# Fitting an antibody to a ketosteroid isomerase-like protein

How does an antibody grip a surface that water already serves well? This site, on a ketosteroid isomerase-like protein from Actinomycetes, mixes charged and polar side chains with a few hydrophobic ones across helices, strands and loops. Every polar group that a binder covers gives up water and needs a suitable partner in return.

Target sequence: MSSETRTDRFAAALHRMDEGDPAPLLEQFAEGATLQRPEKDASGAAQDPEAFWQQYRDVFSSLSTEFSAVREEGDLGVLEWTSTGTLTTGREVSYAGVSLLEFSGDEVERFATYYDTAAFVSPEA

Starting antibody Fv: VH: QVQLVQSGAEVKKPGSSVKVSCKASGYTSKFPNISWVRQAPGQGLEWMGRIDTYYNEINYAQKFQGRVTITADKSTSTAYMELSSLRSEDTAVYYCARELGIVGLELLLLYWGQGTTVTVSS VL: QSVLTQPPSASGTPGQRVTISCSGSSSNIGSYGVNWYQQLPGTAPKLLIYDNNERPRGVPDRFSGSKSGTSASLAISGLQSEDEADYYCAAAGGNGKYIVFGGGIKLTVL

The predicted pose of the binder on its target:
Amino acid sequence: MSSETRTDRFAAALHRMDEGDPAPLLEQFAEGATLQRPEKDASGAAQDPEAFWQQYRDVFSSLSTEFSAVREEGDLGVLEWTSTGTLTTGREVSYAGVSLLEFSGDEVERFATYYDTAAFVSPEA
Amino acid sequence: QVQLVQSGAEVKKPGSSVKVSCKASGYTSKFPNISWVRQAPGQGLEWMGRIDTYYNEINYAQKFQGRVTITADKSTSTAYMELSSLRSEDTAVYYCARELGIVGLELLLLYWGQGTTVTVSS
Amino acid sequence: QSVLTQPPSASGTPGQRVTISCSGSSSNIGSYGVNWYQQLPGTAPKLLIYDNNERPRGVPDRFSGSKSGTSASLAISGLQSEDEADYYCAAAGGNGKYIVFGGGIKLTVL
Repeated sequence: MSSETRTDRFAAALHRMDEGDPAPLLEQFAEGATLQRPEKDASGAAQDPEAFWQQYRDVFSSLSTEFSAVREEGDLGVLEWTSTGTLTTGREVSYAGVSLLEFSGDEVERFATYYDTAAFVSPEA
Repeated sequence: QVQLVQSGAEVKKPGSSVKVSCKASGYTSKFPNISWVRQAPGQGLEWMGRIDTYYNEINYAQKFQGRVTITADKSTSTAYMELSSLRSEDTAVYYCARELGIVGLELLLLYWGQGTTVTVSS
Repeated sequence: QSVLTQPPSASGTPGQRVTISCSGSSSNIGSYGVNWYQQLPGTAPKLLIYDNNERPRGVPDRFSGSKSGTSASLAISGLQSEDEADYYCAAAGGNGKYIVFGGGIKLTVL
């Protein structure tokens, strides 16, 4: 319990969001934090965590994430993960990625996630 | 569940403007990416333009460039389409449609509003 | 020109298989997934097929789609009277910034 890192708390909050409770995740972002994912270029980085996660969640009817690595060095956090889920259209997806966290104190000031967007093509039988 | 509810029917005179609203509702709908599509009586679907509120990106079909203005109000989760210098040919049903915002499925119109009838007559 | 081309109408009898075509160019269908929309009389359009051949939740498997080069097809097997509607193909264009529609095809079930 006292050994939990800021990155561990973020990973736990992601699980809470997958279960329908985004508040613990949203509370971790600093005012003015930037958020980025592959669908938009760097000039489109979001500064509204609630809008960012809402847009992301809007594409899924279900989503489950497993972490293979949760690491923290100084103010840098790294999450290696795999996600499985169902798009709102009914397509099942499985994809893997890496998320980067930059902390300022106990707050996240930058979140950037990178994943293979080709994974949203239906797998071959 | 995401729903798109549009403003009511309008009767307009030539030369005037109309502004149609499209309100997104549902627990995940604060910042909609919205396309606007119209359909004149007995005609096909015609894309007018779109807005991505996260990146403030707006794109218009060339046919409507200069006459159409698409905006959004994030505080009310409402998008607007304003068409100016109305002519009788602008008589149509105007739809808003919410885009699925994921790479690889660009501009997929997943949810559609009920449509707004605009009649332009003298 | 630059819009997707569909025949204006098609017909079939209950139980038949009908195929509805859509033709575009390298800048739209050739570069982006084809989506199909069904419009029942007096209603808003509804997504029927996306990404060339995928069905959203709730669409029966008698609806299927395919793409070859710059052409796409929608097939309806086991035709039913409720399939009488207008069908539109669509794709992105303009480097993913615009939508182009086909002119629509009226399917009559005889």

All structures and binding outcomes here come from computed models of the complex, not from measurement. Numbering is sequential along each chain. Antibody residues are marked heavy or light, and the parent sequence is the best design so far, on which each variant is built.

## Variant 1: light D51L

Would light D51L, in CDR-L2, help or hurt the interaction with the target?

Result: Neither, really; predicted binding is about the same. Light Asp51 forms a salt bridge with target Arg91, whereas leucine rests against target Val121. Elsewhere, light Arg57 gains contact with target Gly90, and heavy Asp52 loses its salt bridge to target Lys40. New packing may offset the lost charge pairs. The parent sequence keeps aspartate.

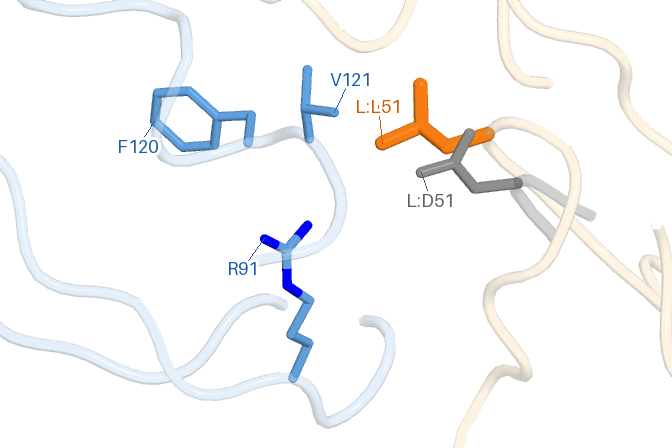
Light D51L, with the old side chain in gray, the new one in orange, and target Arg91, Phe120 and Val121 in blue. Dashes in these pictures mark polar contacts in a single prediction; a bond that most other predictions lack is treated as absent in the text.

## Variant 2: heavy Y55E

Does heavy Y55E, in CDR-H2, hurt or help binding?

Result: It helps greatly in the prediction, and this variant becomes the parent sequence. Heavy Tyr55 lies against target Lys40 and hydrogen-bonds to the backbone of target Gly44. Glutamate instead forms a salt bridge with that lysine, which heavy Asp52 gives up, and a hydrogen bond to target Gln55.

Heavy Tyr27 and Ser29 also gain hydrogen bonds to target Asp58, and heavy Tyr54 meets target Gln54. A carboxylate plausibly suits a spot offering both a positive charge and an amide donor.

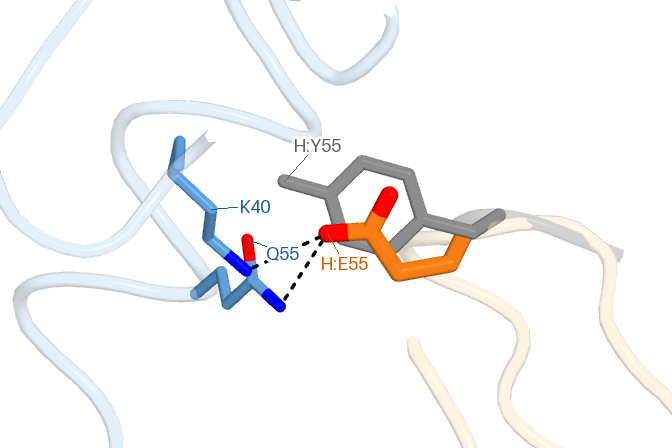
Heavy Y55E near target Lys40 and Gln55, with the old binder laid onto the new pose.

## Variant 3: heavy Y54N

Does the heavy Y54N variant, also altered in CDR-H2, lose affinity?

Result: Yes, predicted affinity falls sharply, so tyrosine stays. Heavy Tyr54 lies along target Gln54, Gln55 and Asp58 and hydrogen-bonds to the aspartate. With asparagine, the complex cannot be modelled reliably, so its contacts are unknown. A short amide probably cannot replace a broad ring against this helix.

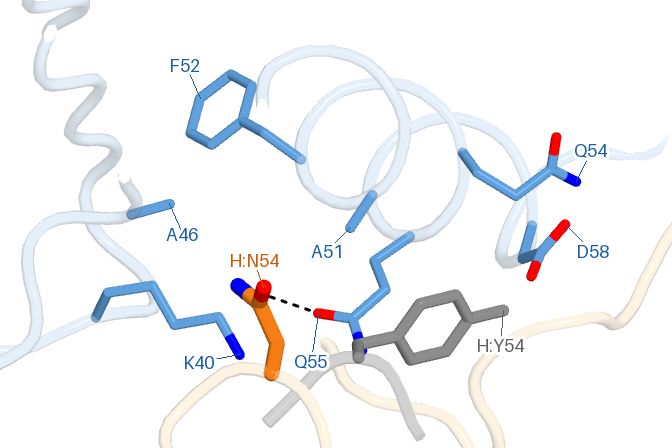
Heavy Y54N with target Ala51, Gln54, Gln55 and Asp58 among the residues drawn.

## Variant 4: heavy L100Y

Might the heavy L100Y variant, changed in CDR-H3, bind more poorly?

Result: Yes, much poorer binding is expected, and the parent sequence stands. Heavy Leu100 sits against target Val59, while the tyrosine variant has no trustworthy placement on the target. The larger, stiffer side chain may not fit, though there are no reliable contacts to confirm this.

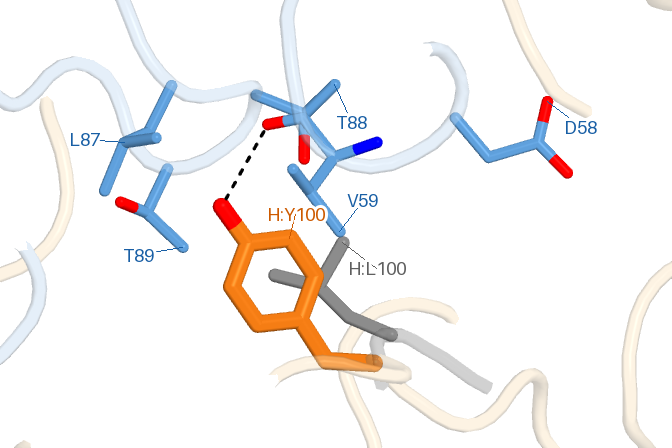
Heavy L100Y with target Asp58, Val59, Leu87, Thr88 and Thr89.

## Variant 5: heavy L100S

Can you tell me whether heavy L100S, at the same position, loses or gains affinity?

Result: It gains predicted affinity and is carried forward. Serine only grazes target Val59, where leucine makes full contact. The hydrogen bond from heavy Tyr27 to target Asp58 also goes, as does the backbone bond between light Arg57 and target Thr89.

These losses do not explain a gain. Taken together with the tyrosine result, the outcome suggests that less bulk lets the loop settle more comfortably.

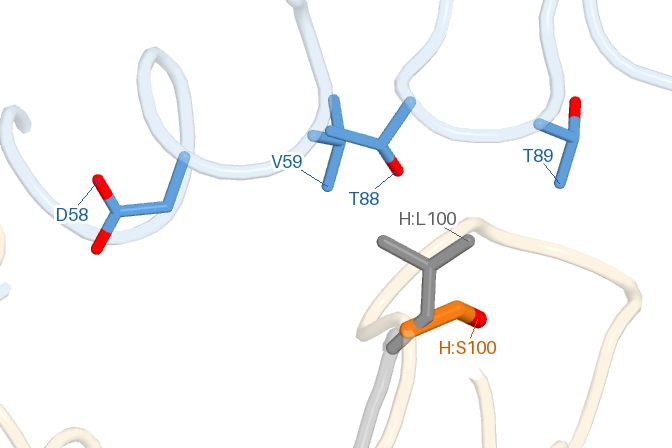
Heavy L100S with target Asp58, Val59, Thr88 and Thr89.

## Variant 6: heavy R98W

Would heavy R98W, at the base of CDR-H3, help or hurt the interaction?

Result: It is predicted to hurt, so arginine remains. Heavy Arg98 forms a salt bridge with target Asp58, whereas tryptophan finds no consistent partner. A large neutral ring seems a poor exchange for a positive charge facing a carboxylate.

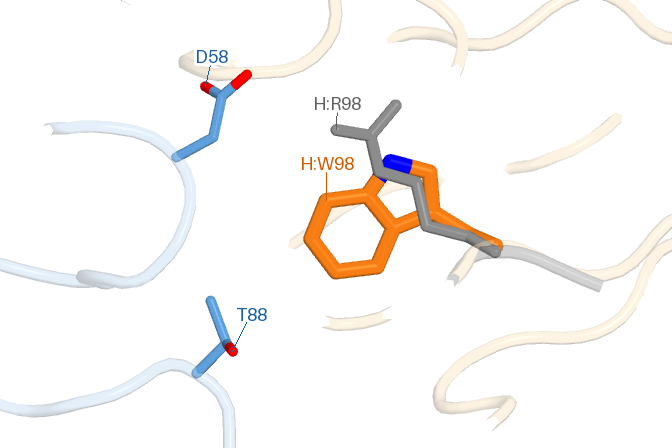
Heavy R98W with target Asp58 and Thr88.

## Variant 7: heavy I102Y

What would you say: does heavy I102Y, within CDR-H3, hurt or help?

Result: It hurts modelled binding badly and is set aside. Heavy Ile102 nestles against target Val59 and Leu87. Tyrosine keeps the valine contact but trades the leucine for target Phe120. Heavy Ser29 also meets target Gln54, and light Arg57 regains its backbone bond to target Thr89.

The contacts alone do not account for the drop. Perhaps this hydrophobic patch accommodates a compact aliphatic group better than a long ring with a polar tip.

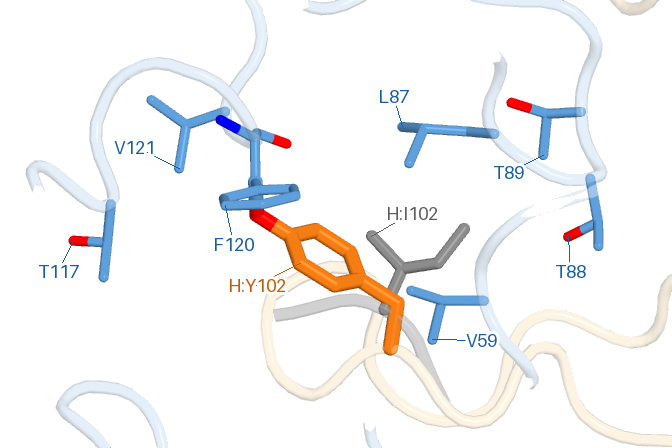
Heavy I102Y among target residues including Val59, Leu87 and Phe120.

## Variant 8: heavy Y54N

Does heavy Y54N cost affinity now that the parent sequence carries heavy Ser100?

Result: Yes, the computed loss is again large, and tyrosine is kept. The substitution removes the ring that covers target Gln54, Gln55 and Asp58, together with its hydrogen bond, and once more no dependable arrangement emerges. The preference for tyrosine over asparagine holds in both backgrounds.

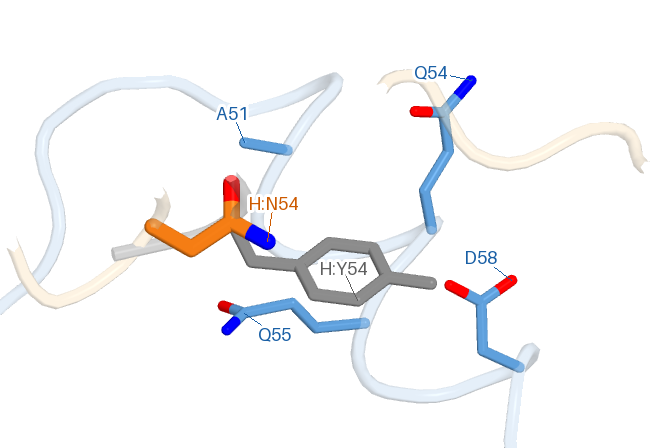
Heavy Y54N with target Ala51, Gln54, Gln55 and Asp58.

## Variant 9: heavy F31P

Might heavy F31P, in CDR-H1, be expected to weaken binding?

Result: Yes, poorer binding is expected, so the parent sequence is unchanged. Heavy Phe31 covers target Glu50, Ala51 and Gln54, while proline makes no lasting contact. Heavy Tyr27 gains contact with target Gln54 and Asp58, hydrogen-bonding to the latter in place of heavy Ser29. That apparently fails to replace the aromatic ring, and proline may also constrain the loop.

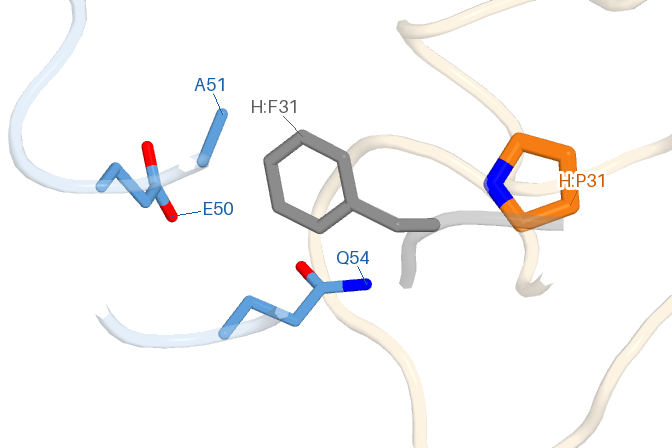
Heavy F31P with target Glu50, Ala51 and Gln54.

## Variant 10: heavy E55R

Who can tell me whether heavy E55R, a charge reversal in CDR-H2, loses or gains affinity?

Result: It loses a great deal of predicted affinity, and glutamate stays. In the model of this parent sequence, heavy Glu55 hydrogen-bonds to target Gln55. Arginine merely brushes target Lys40 and Asp41, and neighbouring heavy Tyr54 loses its hold on target Gln54 and Asp58.

New backbone hydrogen bonds, from heavy Ser29 to target Asp58 and from light Arg57 to target Thr89, do not make up the difference. A positive charge near the target lysine may unsettle the loop.

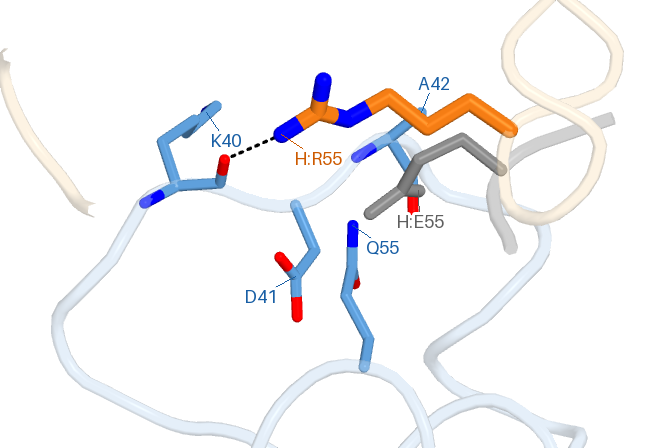
Heavy E55R with target Lys40, Asp41, Ala42 and Gln55.

## Variant 11: heavy Y111Q

Would heavy Y111Q, at the end of CDR-H3, help or hurt?

Result: It hurts severely in the prediction and is not kept. Heavy Tyr111 only skims target Thr88, and glutamine has no stable contact. Other interactions disappear too: heavy Phe31 with target Glu50, heavy Glu55 with target Gln55, and heavy Leu110 with target Thr88. Such scattered losses suggest that the tyrosine supports the shape of the binding surface.

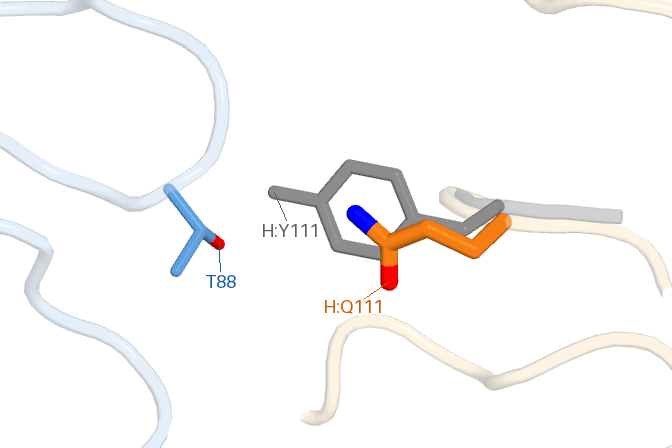
Heavy Y111Q with target Thr88.

## Variant 12: heavy E55S

Does heavy E55S, placing a small neutral residue in CDR-H2, hurt or help binding?

Result: It hurts computed binding greatly, so glutamate is retained. Serine touches target Gly44 but lacks the hydrogen bond to target Gln55. Heavy Arg98 gains a bond to the backbone of target Asp58, while heavy Phe31 loses contact with target Glu50, Ala51 and Gln54. Polarity alone seems insufficient here; glutamate's reach and charge probably matter.

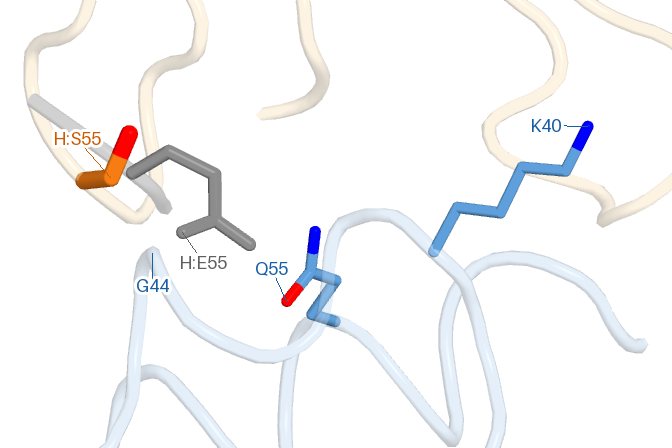
Heavy E55S with target Lys40, Gly44 and Gln55.

## Variant 13: heavy V103L

Does the heavy V103L variant, changed in CDR-H3, lose affinity?

Result: No, it gains predicted affinity and becomes the parent sequence. Heavy Val103 contacts target Glu39 and Phe120, whereas leucine contacts target Glu39 and Thr117. The gain comes even though heavy Ser29 loses its hydrogen bond to target Asp58 and heavy Leu110 loosens from target Thr88. The longer side chain may fill the space better, although the contacts do not settle the reason.

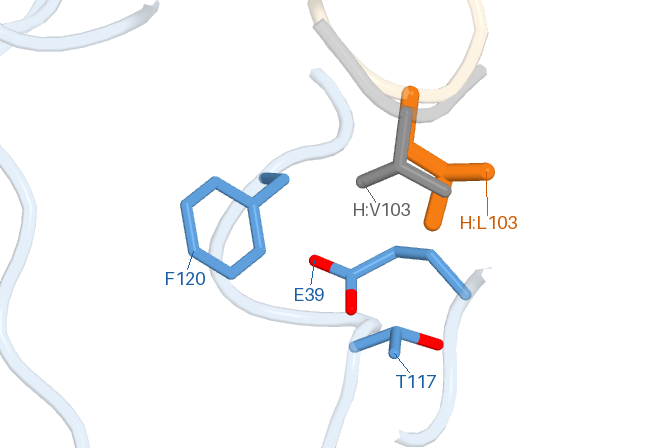
Heavy V103L with target Glu39, Thr117 and Phe120.

## Variant 14: heavy E55K

Might the heavy E55K variant, with lysine in CDR-H2, bind more poorly?

Result: Yes, far poorer binding is expected, and the parent sequence stands. Here heavy Glu55 pairs with target Lys40 and hydrogen-bonds to target Gln55. Lysine exchanges both for packing and a salt bridge with target Asp41. Meanwhile, target Asp58 loses packing from heavy Tyr54 and gains it from heavy Arg98. Salt bridges appear not to be interchangeable, perhaps because the choice of partner affects how the loop sits.

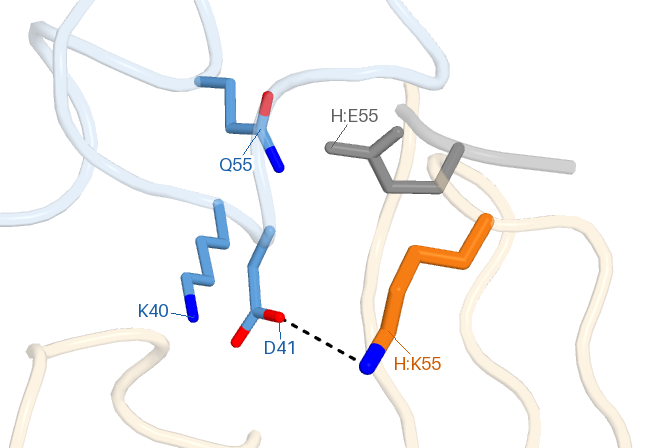
Heavy E55K with target Lys40, Asp41 and Gln55.

## Variant 15: heavy F31P

Could you tell me whether heavy F31P loses or gains affinity with heavy Leu103 in place?

Result: It again loses predicted affinity, so phenylalanine stays. Of the ring's partners, target Glu50, Ala51 and Gln54, proline only just reaches the last. Heavy Lys30 and Tyr54 now meet target Ala51, and heavy Lys30 adds a backbone hydrogen bond to target Gln54. As before, other residues seem unable to make up for the ring.

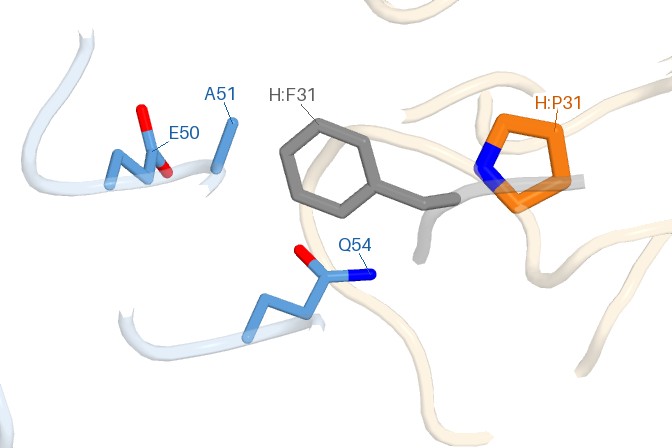
Heavy F31P beside target Glu50, Ala51 and Gln54.

## Variant 16: heavy L110Y

Would heavy L110Y, late in CDR-H3, help or hurt the interaction?

Result: It is predicted to hurt greatly, and leucine remains. Heavy Leu110 lightly touches target Thr88 and Thr89, and tyrosine grazes only the former. Heavy Ser29 gains contact with target Gln54 and a hydrogen bond to target Asp58. These changes leave the large loss unexplained, though the ring might disturb packing within the antibody.

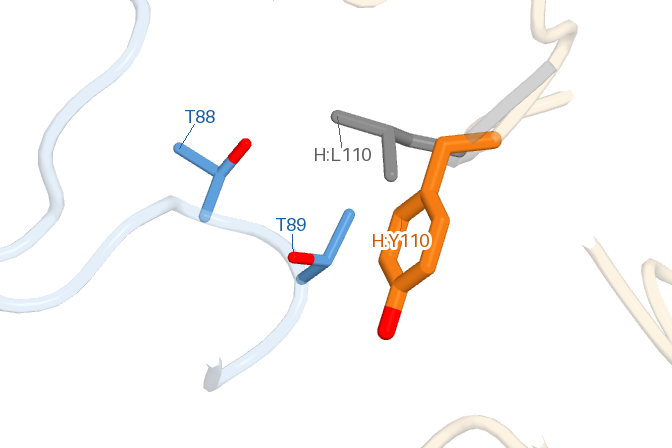
Heavy L110Y with target Thr88 and Thr89.

## What this target wants from a binder

The best design overall carries heavy Y55E, L100S and V103L. Its interface is modelled with confidence, and its predicted binding is far better than that of the start.

Final sequence: VH: QVQLVQSGAEVKKPGSSVKVSCKASGYTSKFPNISWVRQAPGQGLEWMGRIDTYENEINYAQKFQGRVTITADKSTSTAYMELSSLRSEDTAVYYCARESGILGLELLLLYWGQGTTVTVSS VL: QSVLTQPPSASGTPGQRVTISCSGSSSNIGSYGVNWYQQLPGTAPKLLIYDNNERPRGVPDRFSGSKSGTSASLAISGLQSEDEADYYCAAAGGNGKYIVFGGGIKLTVL

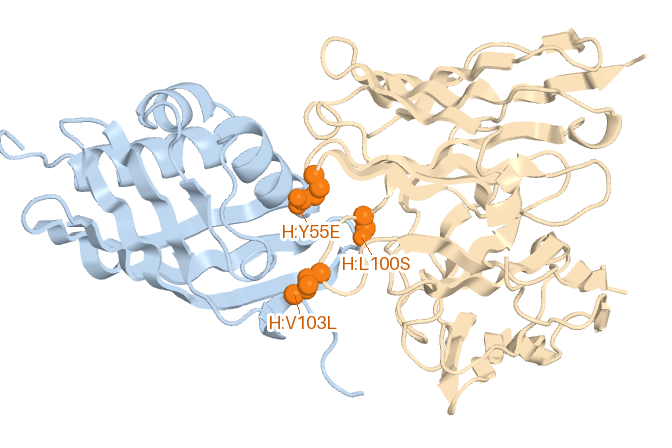
The whole final complex, with the target in pale blue, the binder in pale orange and the side chains that differ from the start as orange spheres.

The predictions favor aromatic rings at heavy positions 31 and 54, lying along the target helix that carries Glu50, Gln54 and Asp58. They favor matched charges nearby: heavy Glu55 facing target Lys40 and Gln55, and heavy Arg98 facing target Asp58. In CDR-H3 they prefer aliphatic side chains, with heavy Ile102 against target Val59 and Leu87 and heavy Leu103 against target Glu39 and Thr117, alongside a small residue at heavy position 100.

The light chain supplies mostly polar contacts. Light Tyr50 meets target Thr89, light Asp51 pairs with target Arg91, light Asp51 and Glu54 bond to target Ser122, and light Arg57 pairs with target Glu92. Only light position 51 is varied here, and leucine does about as well there.

The predictions disfavor tyrosine at heavy positions 100, 102 and 110, tryptophan at heavy 98, proline at heavy 31 and asparagine at heavy 54. At heavy 55, tyrosine, serine and both positive residues tried all fall far behind glutamate. They also favor keeping heavy Leu110 and Tyr111, where the substitutions tried are costly even though both residues scarcely reach the target.